User: The target is a bulb-type lectin domain-containing protein from Clupeocephala, possibly a single domain of it.

Target: MSKNYLSKNDELRKGDYLMSNNGNFKAIFQEDGNFVLYGWSPLWASDTCGSDAVRVCMQADCNLVMYNGQSEARWHSNSAKGACNMCRLTLTNDGKLLVDKESEKIWNSDESEGRK

Starting 73-residue minibinder: MTFEELMKISEEASELMRKLGEGDIENVDIKEAIRLIELVIENAKKFMKEGKKEFHKATDAFYRAEFNLELLR

The predicted pose of the binder on its target:
Amino acid sequence: MSKNYLSKNDELRKGDYLMSNNGNFKAIFQEDGNFVLYGWSPLWASDTCGSDAVRVCMQADCNLVMYNGQSEARWHSNSAKGACNMCRLTLTNDGKLLVDKESEKIWNSDESEGRK
Amino acid sequence: MTFEELMKISEEASELMRKLGEGDIENVDIKEAIRLIELVIENAKKFMKEGKKEFHKATDAFYRAEFNLELLR
Repeated sequence: MSKNYLSKNDELRKGDYLMSNNGNFKAIFQEDGNFVLYGWSPLWASDTCGSDAVRVCMQADCNLVMYNGQSEARWHSNSAKGACNMCRLTLTNDGKLLVDKESEKIWNSDESEGRK
Repeated sequence: MTFEELMKISEEASELMRKLGEGDIENVDIKEAIRLIELVIENAKKFMKEGKKEFHKATDAFYRAEFNLELLR
């Protein structure tokens, strides 16, 4: 079964995805550079289709950042905090992408588009 | 199949999925939804080549269809 989370310092490459534990939601980093959350319909997107982004990184500073092959940022959640040991990106069973630090919600897809 | 036909089929499947997501089960032919979704999956890849103007729309249609099929099975 696919994971519903991305640990700090882990990344998604094109074609990689998260799946909610109940199987009803999927967040996938697409071949066109977009990061899209699907349920019965598309629910959220980073809106980065056409970018040269190649990876989506859950960083140790709790920022979720999309980078190109030259490590230039193309999108981010704008959720950076100081050094954090327990940051994670989770796809929830109610169809949200959530970044949290030690149980504290830092960012979610319902409240933000992120920043390019 | 032409790109325009692919996009029409994808839009029809998406409308059926939207109705299912809203709980409107009695007005959705599930077998027809699956048939349309499988056609999108089978035909989208030829338009998903880098450098083609159709690339991004075909990519969205493909990934949407793949997950829609998982939801219906």

What is the site like?

Reply: It spans strands and loops. In the binder's third helix, Y63 and F67 cover a patch around target Y38, while F55, H56 and T59 meet target D32. The first helix rests against target W40. All structures and binding effects here are computed, not measured.

User: Is the effect of S14A with G21N on affinity positive, negative, or null?

Reply: Positive, as predicted, so this variant becomes the parent. A14 brushes target W40, where serine had no steady contact, and N21 packs against that ring, which glycine only grazed. Binder T59 also gains target Q30. Better coverage of the tryptophan may explain the gain, though this variant cannot apportion credit.

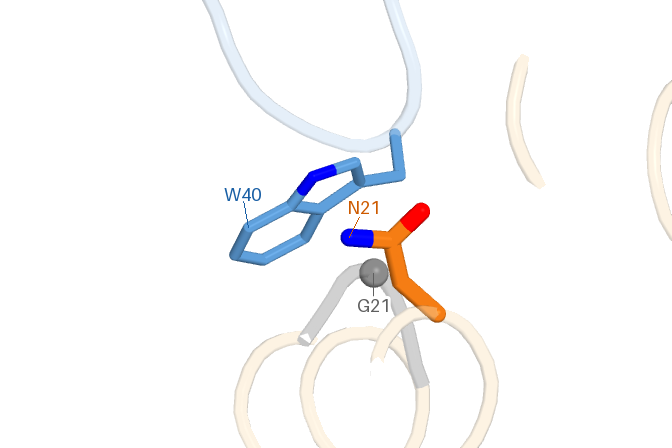
G21N beside target W40, with the old side chain gray, the new orange and target residues blue. Only one of the repeated predictions is pictured each time, with dashes for its possible hydrogen bonds; a bond that most other predictions lack is treated as absent in the text.

User: Would the D60S variant bind better or worse than the parent?

Reply: Neither; predicted binding is about the same, and the parent stays. Aspartate hydrogen-bonds to target Q30 but sits near the negative target D32, whereas serine just grazes target Y38. Relief from repulsion may offset the lost contacts.

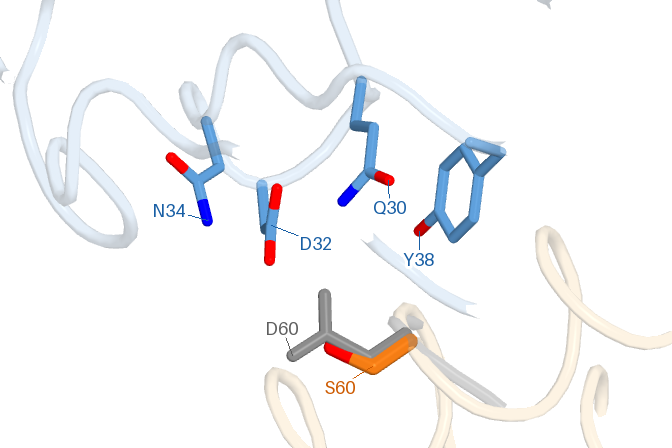
D60S with target Q30, D32 and Y38.

User: Give me a call on E70Q with L71F: keep, cut, or indifferent?

Reply: Cut; modelled binding worsens greatly. Neutral Q70 loses the salt bridge to target K26, and F71 keeps target N24 but loses leucine's contact with target W40. Either loss could matter.

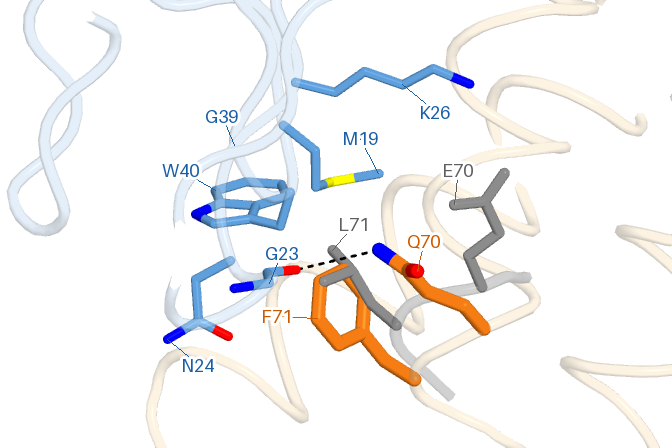
E70Q and L71F with target N24, K26 and W40.

User: What consequence does T59R have for binding?

Reply: Predicted binding becomes much weaker. Threonine fits against target Q30 and D32, while the variant has no reliable placement. Arginine may be too bulky here, despite the nearby negative charge.

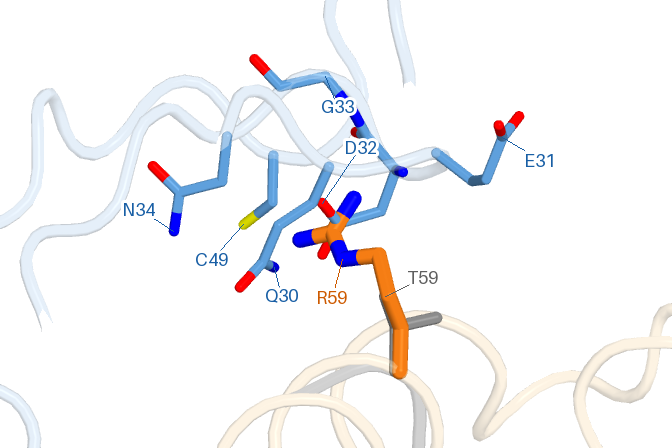
T59R laid onto the parent's pose, near target Q30 and D32.

User: Is R64V positive, negative, or null for affinity?

Reply: Strongly negative in the prediction. Arginine lies along target Y38, S41 and P42, and with valine no convincing complex emerges. A short, branched side chain probably lacks the reach and suits the helix less well.

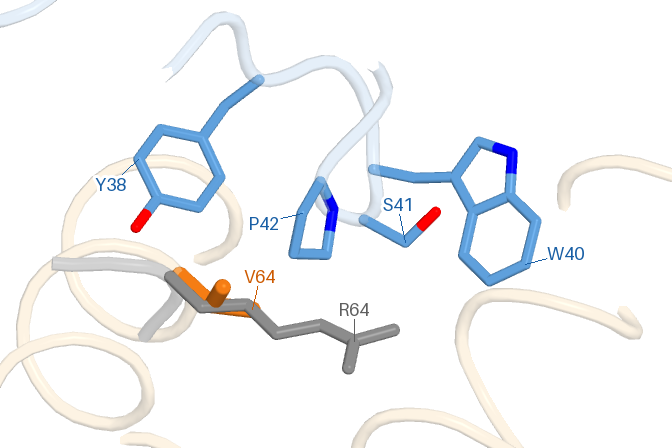
R64V with target Y38, S41 and P42.

User: Would L71K bind better or worse than the parent?

Reply: Far worse, by computation. Lysine hydrogen-bonds to the backbone of target N24 and G39 but abandons leucine's packing on target W40. Binder N68 picks up that ring, while binder R64 loses target S41 and P42. The new bonds apparently cannot replace the hydrophobic contact.

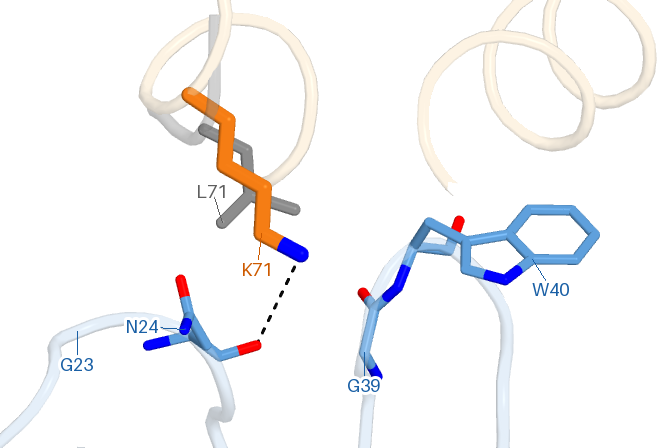
L71K with target N24, G39 and W40.

User: Keep, cut, or indifferent on H56S?

Reply: Cut; expected binding worsens. Histidine hydrogen-bonds to target D32 and packs against both it and target C49. Serine retains only the cysteine contact, so it may cover too little of these loops.

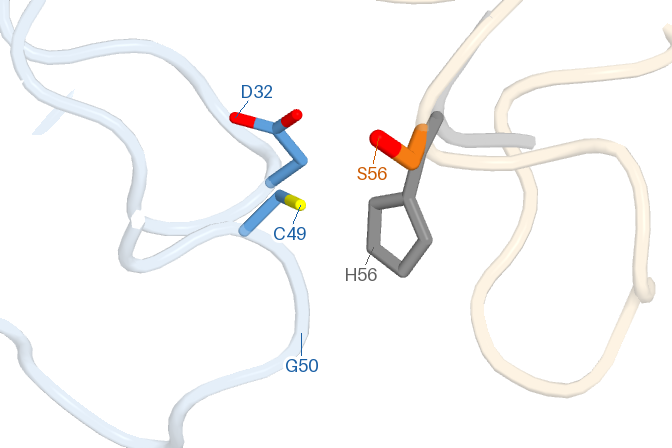
H56S with target D32 and C49.

User: What does H56K with D60E do to binding?

Reply: Predicted binding strengthens, making this the new parent. K56 keeps target C49 but loses target D32. E60 gives up the bond to target Q30 and lightly touches target Y38 and P42. Elsewhere, binder Y63 gains a hydrogen bond to the backbone of target E31, binder F55 reaches target C49, and binder N68 meets target W40. Adding a positive charge and moving a negative one away from target D32 plausibly suits this acidic region, but neither change is isolated.

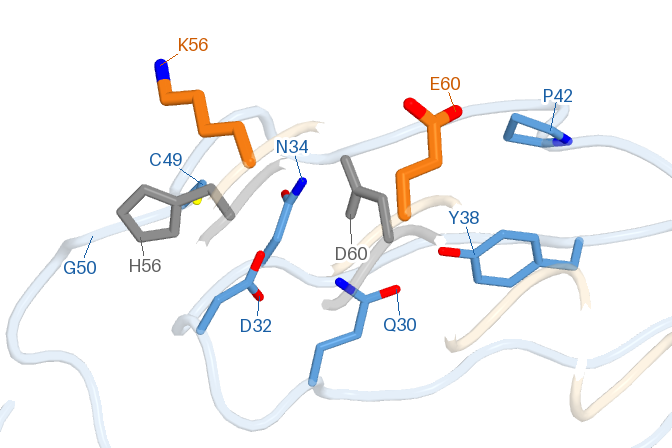
H56K and D60E with target Q30, D32, Y38 and C49.

User: Is the effect of E70R positive, negative, or null?

Reply: Sharply negative, as modelled. Glutamate's salt bridge with target K26 gives way to arginine packing on target M19. A positive charge near that lysine is probably unfavorable.

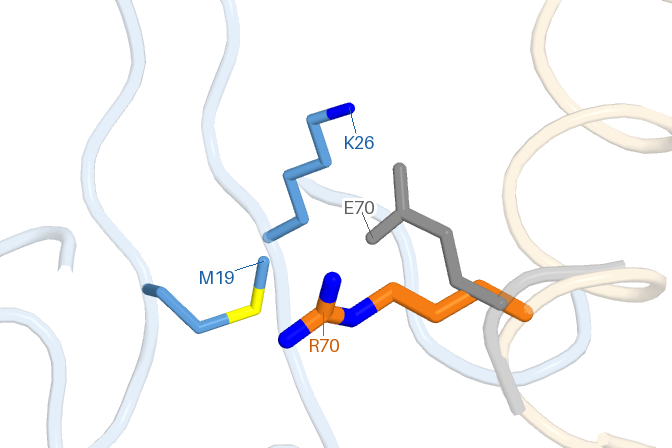
E70R with target M19 and K26.

User: Would N21G bind better or worse than the parent?

Reply: Much worse, the prediction says. Restoring glycine removes the side chain resting on target W40, and the binder's placement becomes uncertain. This isolates asparagine's value in this parent, which may come from packing, from avoiding glycine's flexibility in a helix, or both.

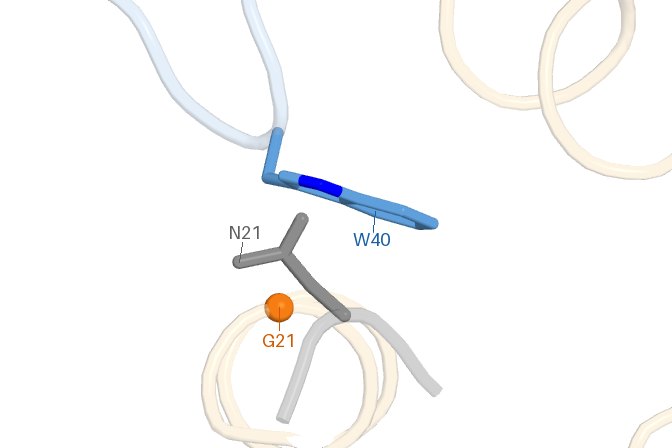
N21G beside target W40.

User: What is your call on F55L?

Reply: Keep; computed binding improves, and this becomes the parent. Leucine touches target D32 and C49 just as phenylalanine does, so the contacts do not explain the gain.

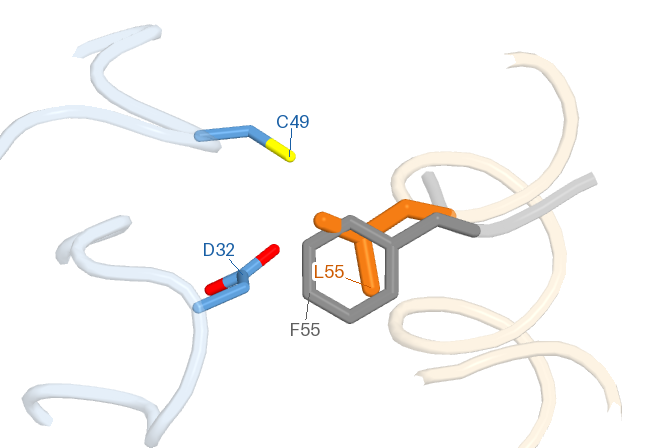
F55L with target D32 and C49.

User: What consequence does R64A have?

Reply: Binding is predicted to weaken. Alanine still meets target Y38, and binder A14 settles against target W40, so no lost contact accounts for it. Arginine may bury more surface, while alanine's preference for helices could explain why it costs less than valine does in an earlier parent.

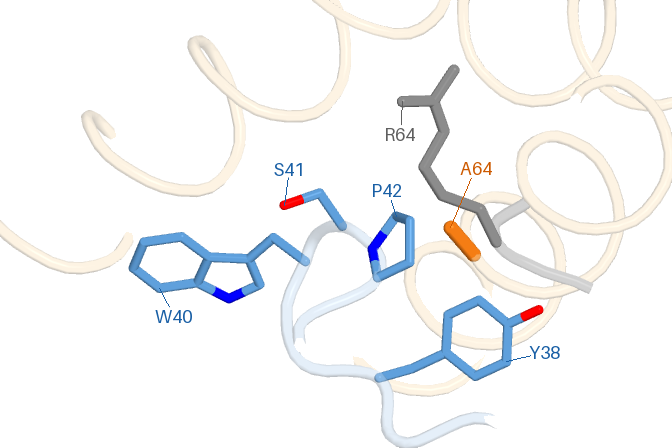
R64A with target Y38 and W40.

User: Is M17I with F67N positive, negative, or null?

Reply: Heavily negative for predicted affinity, with no dependable pose. In the parent, M17 contacts target W40, and F67 nestles among target M19, N24, F25, K26, Y38 and G39. Replacing that ring with a small polar group is a likely cause, though isoleucine may contribute.

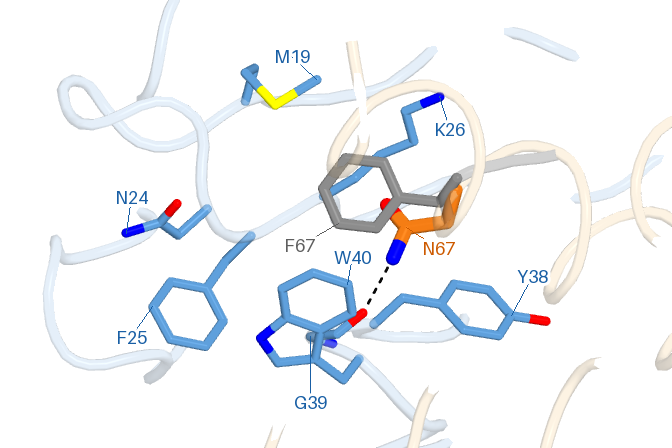
F67N with target M19, K26 and Y38.

User: Would F67L with E70Q bind better or worse?

Reply: Far worse, as modelled. Leucine keeps target K26, Y38 and G39 but loses target M19, N24 and F25. Position 70 loses its touch on target K26, already faint in this parent, and binder Y63 loses its backbone hydrogen bond. Leucine may underfill the patch, but the two effects cannot be separated.

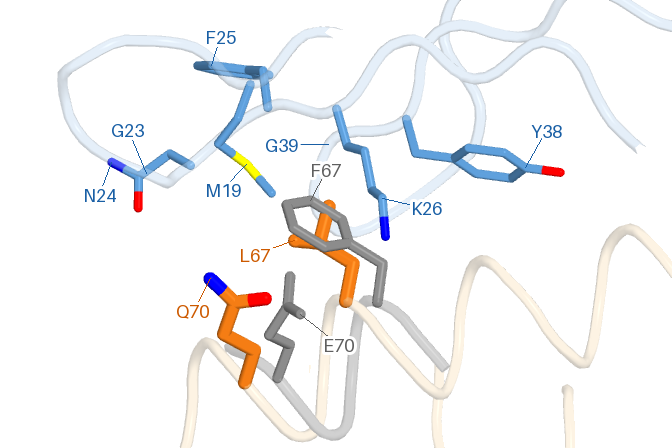
F67L and E70Q with target M19, N24, F25 and K26.

User: Keep, cut, or indifferent on A14T with R64H?

Reply: Cut; predicted binding declines. T14 packs more fully on target W40 than alanine does. H64 keeps target Y38, adds target W40, S41 and P42, and bonds to the tryptophan's backbone. However, binder M17 and N68 lose their hold on that residue, so the newcomers may displace better contacts.

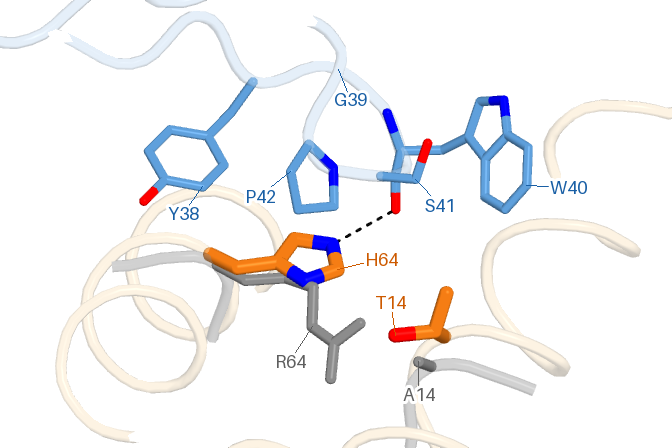
A14T and R64H with target Y38, W40 and P42.

User: How does A14I with Y63N affect binding?

Reply: Computed binding becomes far weaker. I14 presses on target W40, which alanine only brushes. N63 hydrogen-bonds to target Q30 and still meets target Y38, but loses target I28 and the backbone bond to target E31. Tyrosine's ring and reach are probably missed, though isoleucine could also crowd its neighbors.

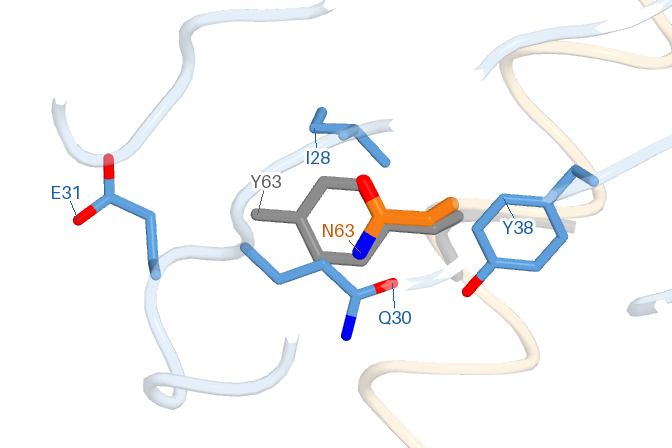
Y63N with target I28, Q30, E31 and Y38.

User: Is N68V with L71T positive, negative, or null?

Reply: Strongly negative in the prediction, without a trustworthy pose. Both parent residues pack on target W40, and N68 also bonds to its backbone. Valine's side chain cannot make that bond, and threonine offers less hydrophobic surface than leucine. Either could be responsible.

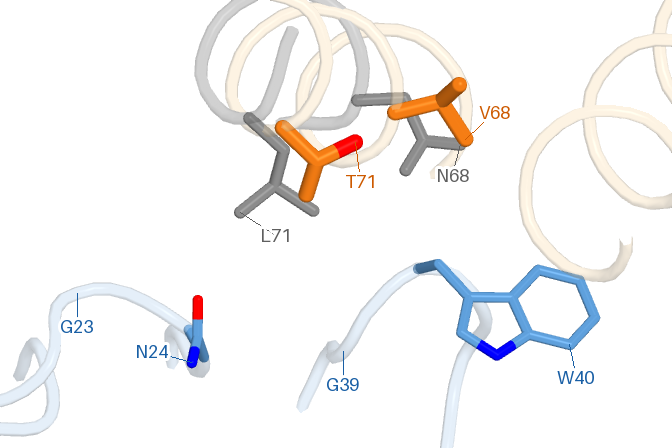
N68V and L71T laid onto the parent's pose, near target N24 and W40.

User: Which design is best overall?

Reply: The one carrying S14A, G21N, F55L, H56K and D60E. It is predicted to bind far better than the start, with a confidently modelled interface.

Final sequence: MTFEELMKISEEAAELMRKLNEGDIENVDIKEAIRLIELVIENAKKFMKEGKKELKKATEAFYRAEFNLELLR

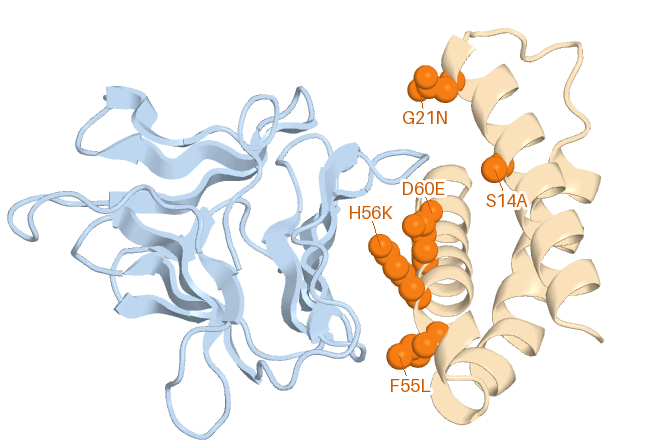
The final complex, with the target pale blue, the binder pale orange and changed side chains as orange spheres.

User: What does this target want from a binder?

Reply: The predictions favor an aromatic center, with binder Y63 and F67 spread over the strands around target Y38. They also favor surrounding target W40 with binder M17, R18, N21, N68 and L71, combining hydrophobic packing with N68's backbone hydrogen bond.

Near the acidic loops, they favor leucine at binder position 55, compact threonine at 59, and K56 together with E60. In the final model, K56 forms a salt bridge with target D47 and E60 rests on target P42. Long arginine is preferred at binder position 64, as is glutamate at 70, although its salt bridge does not persist.

The predictions argue against glycine at 21, serine at 56, arginine at 59, short side chains at 64, and positive charge at 70 or 71. Variants that shrink either central aromatic also fare badly, though always alongside another change.